# Nanobody edits at a helical site on a DUF3135 protein

The target was a DUF3135 domain-containing protein from Acinetobacter, possibly represented here by a single domain. Its site lay mostly on helices and partly on loops, and combined aromatic and aliphatic side chains with polar and charged ones.

Target sequence: MSFELKTTNQTQLEPATPDKKLNRLIDEIEQQKLDLAKWQQAQEQIQQQVRLKLLPIYSELHQTLFQQLEQLWDNVQNPEFSKAEQLQLDDKTAQLAKLLRHSKSLNKQQIESVQKIDEFYRQLNRQKTPPKTQ

Starting nanobody (VHH, 116 residues): EVQLQASGGGLVQAGGSLRLSCAASRSIPNPRFNGWYRQAPGKQRELVASIFSSGRTEYPDSVKGRFAISRDNAENTVYLQMNSLKPEDTAVYYCNTITQGLEEFWGQGTQVTVSS

All structures and outcomes came from computational prediction, and none was confirmed by experiment. Numbering runs sequentially along each chain and follows no antibody scheme. Each candidate carried a pair of edits to the parent, meaning the best nanobody so far.

## CDR1 and CDR2 around target Gln77

The first candidate combined R32H and Y59D. Arg32, in CDR1, had rested against target Trp73 and Gln77 and hydrogen-bonded to the Trp73 backbone, while Tyr59 had no stable target contact. With these edits installed, the nanobody was predicted to be a far superior binder, and it became the parent.

His32 gave up the backbone bond but kept the packing and also reached target Phe120. Asp59 made no stable contact, and binder Gln100 moved its hydrogen bond from the side chain of target Asp74 to its backbone. A compact ring may suit this aromatic patch better than a long, charged arginine, although neither edit was tested alone.

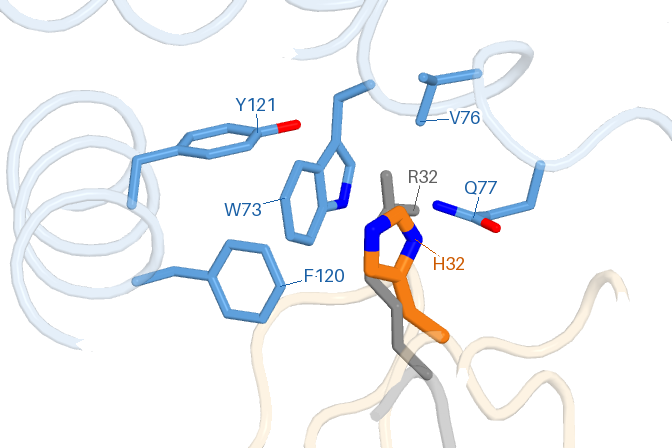
R32H, with the old side chain in gray, the new one in orange, and target Trp73, Val76, Gln77, Phe120 and Tyr121 in blue. These views use one predicted model apiece and draw its polar contacts as dashes; the description keeps to bonds found in a majority of the models.

S54L and R56Q both altered CDR2. Ser54 had hydrogen-bonded to target Gln77 and Gln86, while Arg56 had lain against Lys83, bonded to Gln86 and formed a salt bridge with Asp90. In the model, this variant looked like a much worse binder than the parent. It could not be placed reliably on the target. Leucine has no hydroxyl and glutamine no charge, so lost polar pairing was a plausible cause.

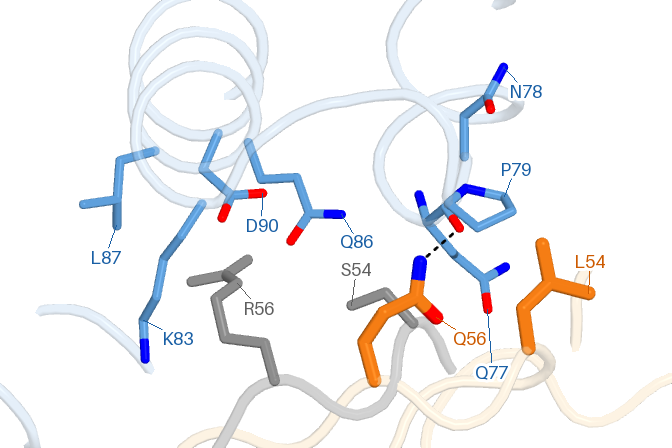
S54L and R56Q near target Gln77, Lys83, Gln86 and Asp90.

The next candidate carried S53G and I98L. Ser53 had only grazed target Gln77, and Ile98, in CDR3, had touched Phe120. For predicted binding, the pair was beneficial, and both edits were carried forward.

The backbones of binder Gly53 and Ser54 now hydrogen-bonded to target Gln77, as did binder His32. Leu98 met both Trp73 and Phe120 of the target, and framework Tyr37 gained a bond to target Gln123. Glycine may have let CDR2 settle closer while leucine fitted the aromatic patch, but their contributions could not be separated.

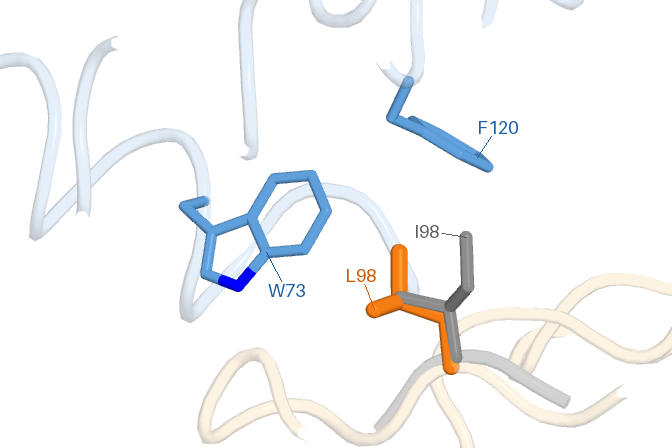
I98L beside target Trp73 and Phe120.

## The loops facing target Trp73, Gln86 and Ile117

S54L was then paired with L102V. Ser54 had bonded to target Gln77 and Gln86, and Leu102, in CDR3, had nestled among Trp73, Ser113, Lys116 and Ile117. When these edits were applied, contact with the target was predicted to weaken greatly. No dependable binding mode emerged. Both candidates containing S54L had behaved this way, suggesting that leucine fitted poorly between the target's glutamines.

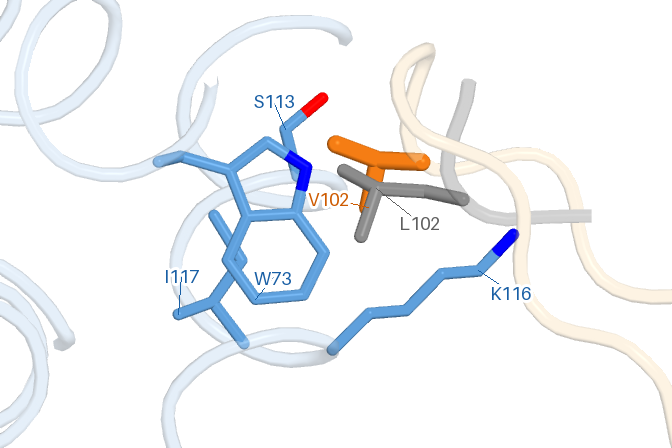
L102V among target Trp73, Ser113, Lys116 and Ile117.

G53N and L102S replaced the glycine whose backbone bonded to target Gln77 and the leucine lying against Trp73, Ser113, Lys116 and Ile117. Following these edits, the target was expected to be bound far less well than by the parent.

The nanobody shifted on the site. Asn53 kept the backbone bond, and Ser102 touched target Ser113 and bonded through its backbone to Lys116, but no longer reached Trp73 or Ile117. Binder His32 and Phe33 gained contacts around target Trp73, while His32 left Phe120, Tyr37 left Gln123 and Phe52 left Leu124. Serine was probably too small and polar to replace leucine, and asparagine may have crowded CDR2.

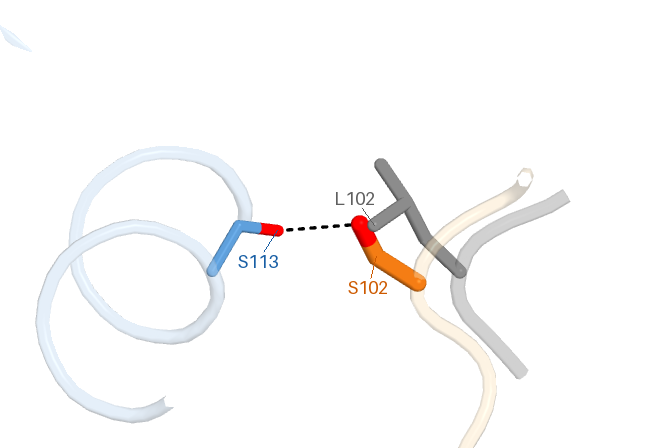
L102S beside target Ser113, with the parent superposed on the candidate's pose.

Another candidate joined H32Q with Q100W. His32 had contacted target Trp73, Gln77 and Phe120. Gln100 had bonded to Trp73 through its own backbone, and also to the backbones of Trp73 and Asp74. The main finding was a much weaker predicted interaction. The model gave no trustworthy complex, so loss of the histidine ring and crowding by tryptophan remained conjectures.

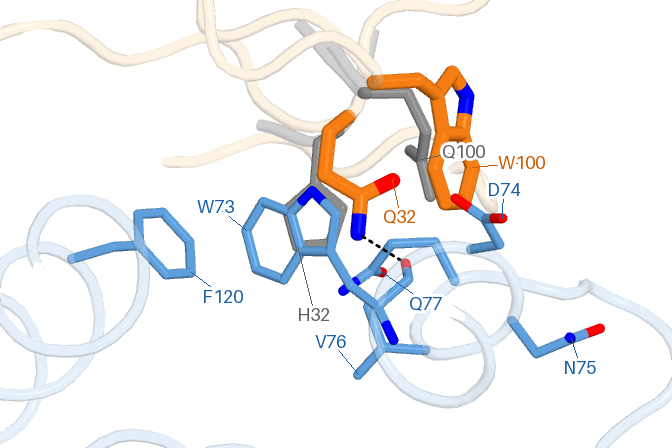
H32Q and Q100W near target Trp73, Asp74, Gln77 and Phe120.

G53P and R56I changed the glycine bonded to target Gln77 and the arginine that reached Lys83, Gln86 and Asp90. With both installed, the nanobody was computed to be a far inferior binder. Its placement was uncertain. Proline restricts the backbone and lacks an amide hydrogen, and isoleucine cannot form a salt bridge, so either edit could have undone the CDR2 contacts.

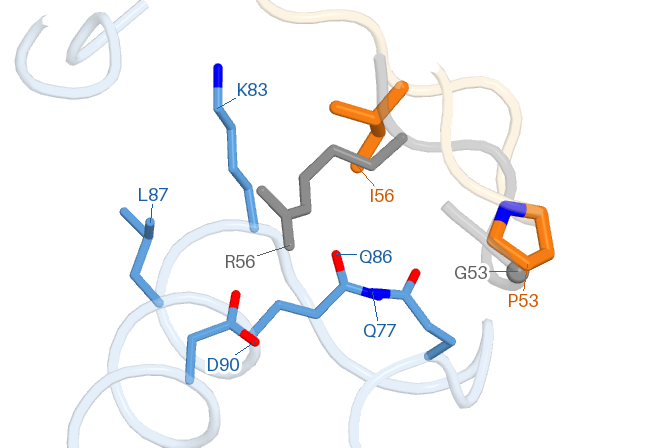
G53P and R56I near target Gln77, Lys83, Gln86 and Asp90.

## CDR3 and its neighbours at the aromatic patch

Q100M and L102V both fell in CDR3, where Gln100 had bonded to target Trp73 and Asp74, and Leu102 had touched Trp73, Ser113, Lys116 and Ile117. This variant looked like a worse binder than the parent in the prediction.

Met100 kept its own backbone bond to target Trp73 and leaned on Asp74, without glutamine's bonds to the target backbone. Val102 lost target Ser113, and binder Tyr37 lost its bond to Gln123. Valine's shorter reach may have contributed. Because L102V allowed a defined complex here, S54L seemed the likelier source of the earlier disruption.

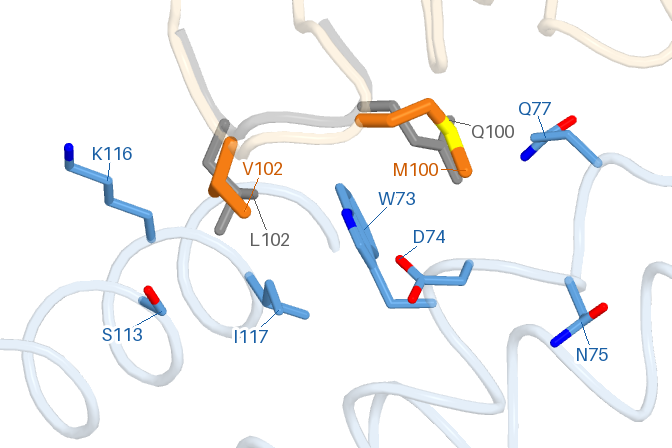
Q100M and L102V with target Trp73, Asp74, Ser113, Lys116 and Ile117.

S54T and L102Y enlarged the serine between target Gln77 and Gln86 and the leucine beside Trp73 and Ile117. For modelled binding, the combination was very harmful.

Thr54 kept the backbone bond to target Gln77 but touched Gln86 without hydrogen bonding. Tyr102 lost target Lys116, and binder Gln100 lost its bond to the Trp73 backbone. The added bulk may have fitted poorly, though these modest changes did not fully explain so large an effect.

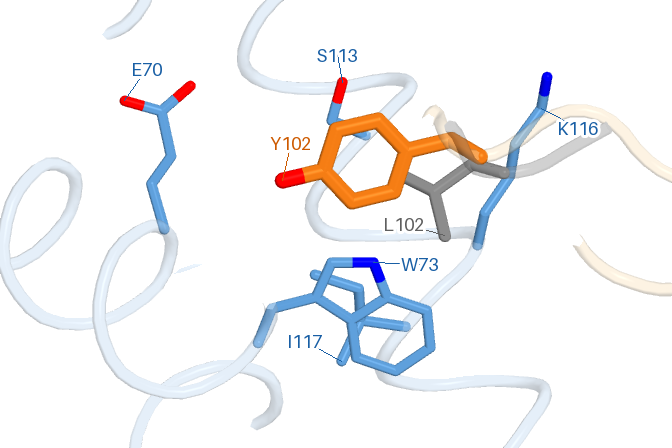
L102Y near target Glu70, Trp73, Ser113, Lys116 and Ile117.

H32T and Q100V replaced the histidine against target Trp73, Gln77 and Phe120 and the glutamine bonded to Trp73 and Asp74. Once they were applied, binding was expected to weaken sharply. No reliable arrangement was found. As with H32Q, removal of the ring was a possible cause, but position 100 had again changed alongside it.

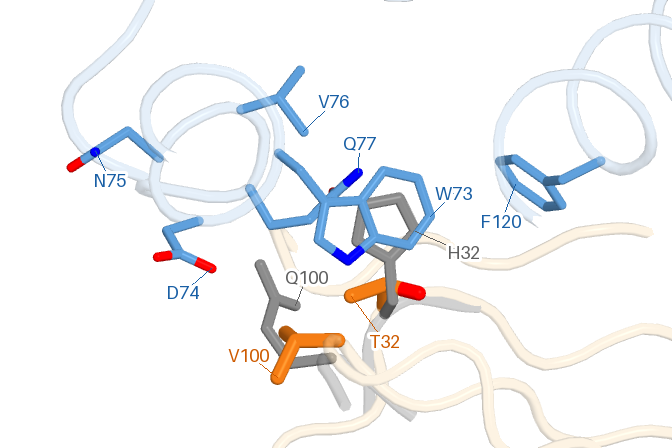
H32T and Q100V superposed on the parent's pose, with target Trp73, Asp74, Gln77 and Phe120.

F33G and L102A came next. Phe33, in CDR1, had covered target Phe120 and Leu124, and Leu102 had met Trp73, Ser113, Lys116 and Ile117. After these edits, the target was predicted to be held much more weakly than by the parent. The model could not settle on a complex, plausibly because both edits removed nonpolar surface that had shielded hydrophobic target residues.

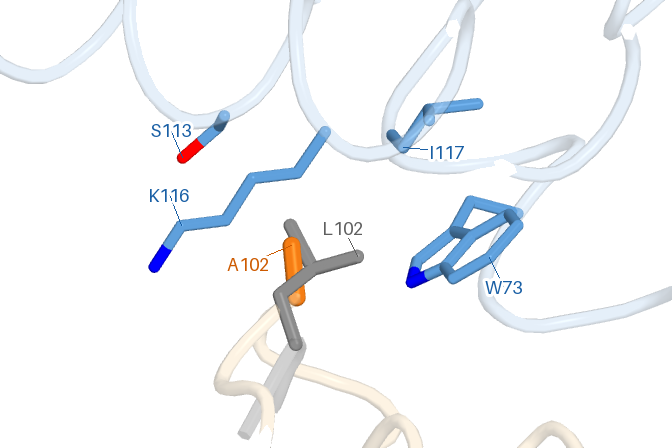
L102A among target Trp73, Ser113, Lys116 and Ile117.

## Target Gln77 and the surfaces on either side

F52T and G53Q altered adjacent CDR2 residues. Phe52 had spanned target Gln77 and Leu124, and the Gly53 backbone had bonded to Gln77. The key result was a greatly weakened interaction in the model.

Both new residues touched and hydrogen-bonded to target Gln77, but the nanobody moved. Binder His32 lost Phe120 and its Gln77 bond, and Tyr37 lost Gln123. Binder His32 and Phe33 gained contacts with target Trp73, and binder Glu58 met Leu124. The resemblance to the G53N candidate suggested that a larger residue at position 53 displaced the binder, at a cost that new hydrogen bonds did not repay.

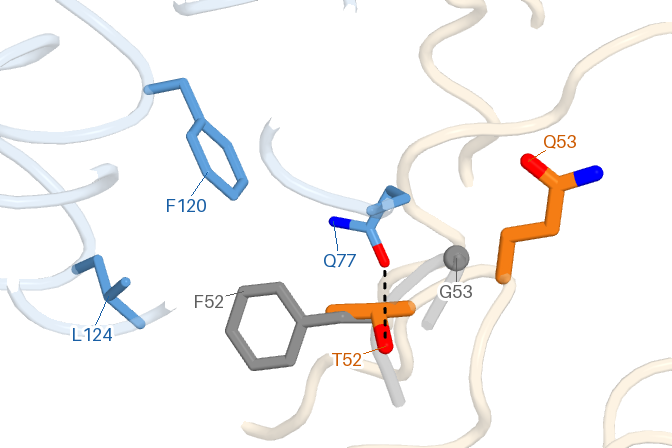
F52T and G53Q beside target Gln77, Phe120 and Leu124.

P31V was combined with Q100N. Pro31, in CDR1, had made no lasting target contact, while Gln100 had bonded to target Trp73 and Asp74. With these edits in place, the nanobody was predicted to be a superior binder, and it became the parent.

Val31 also had no lasting contact, and Asn100 kept only its own backbone bond to target Trp73. The contacts did not explain the gain, but they suggested that glutamine's bonds to the target backbone were dispensable.

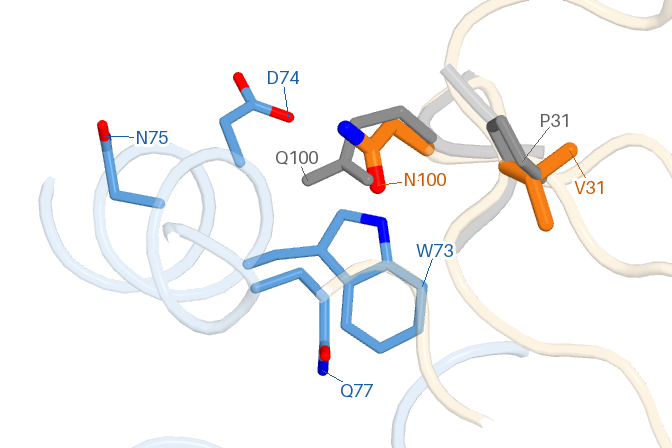
P31V and Q100N with target Trp73, Asp74, Asn75 and Gln77.

F52V and G53D replaced the ring lying on target Gln77 and Leu124 and the glycine bonded to Gln77. As modelled, the variant appeared to be a far worse binder than its parent. Its position on the target was unresolved. Valine may have been too short to span that surface, and aspartate would have added bulk and charge at a close backbone approach.

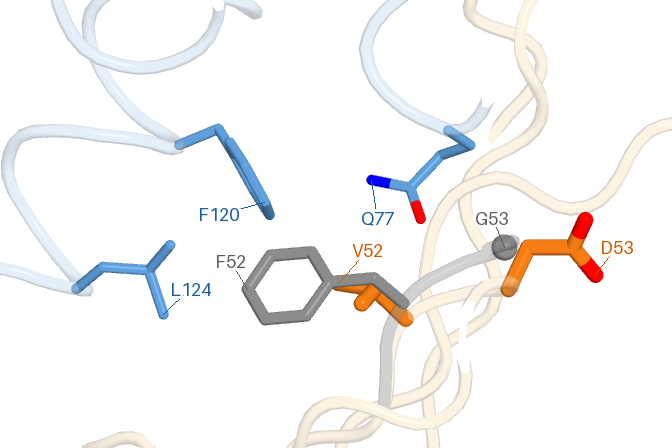
F52V and G53D near target Gln77, Phe120 and Leu124.

G53Q was also tried with L102Y. Gly53 had bonded to target Gln77, and Leu102 had sat among Trp73, Ser113, Lys116 and Ile117. For predicted binding, these edits were strongly detrimental.

Tyr102 retained leucine's partners, but Gln53 touched target Gln77 without the backbone bond. Binder His32 and Tyr37 lost their bonds to Gln77 and Gln123, respectively, and binder Phe33 lost Leu124. Crowding at position 53 again seemed likely, although tyrosine could have shared the responsibility.

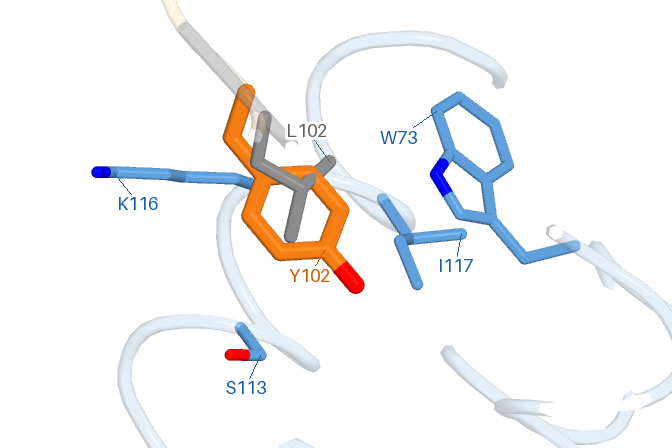
L102Y among target Trp73, Ser113, Lys116 and Ile117.

## The whole interface

The best design carried P31V, R32H, S53G, Y59D, I98L and Q100N. It was predicted to bind far better than the starting nanobody, and its interface was modelled with confidence.

Final sequence: EVQLQASGGGLVQAGGSLRLSCAASRSIPNVHFNGWYRQAPGKQRELVASIFGSGRTEDPDSVKGRFAISRDNAENTVYLQMNSLKPEDTAVYYCNTLTNGLEEFWGQGTQVTVSS

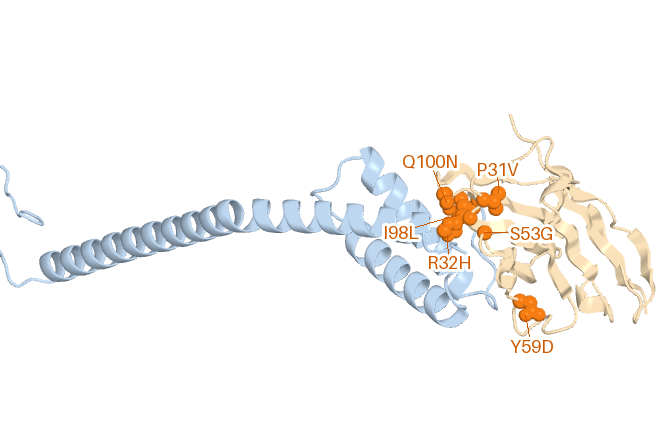
The final complex, with the target in pale blue, the binder in pale orange and side chains that differ from the start as orange spheres.

The predictions favored a binder that covered the target's hydrophobic surface with rings and leucines. Binder His32 and Leu98 lay on Trp73 and Phe120, Phe33 on Phe120 and Leu124, Phe52 on Gln77 and Leu124, and Leu102 among Trp73, Ser113, Lys116 and Ile117.

On the polar side, they favored glycine at binder position 53 for a close approach to target Gln77, a small hydroxyl at 54 for Gln77 and Gln86, and arginine at 56 for Gln86 and Asp90. Asparagine sufficed at 100, where the backbone bonded to target Trp73. From the framework, Tyr37 bonded to target Gln123, and Leu47 and Pro60 rested on Gln127.

The predictions disfavored candidates that enlarged binder positions 53 or 54, removed the rings at 32, 33 or 52, gave up the charge at 56, put a hydrophobic side chain at 100, or exchanged Leu102 for a smaller residue or tyrosine. Because every edit was made with a partner, these preferences for individual positions remained inferences.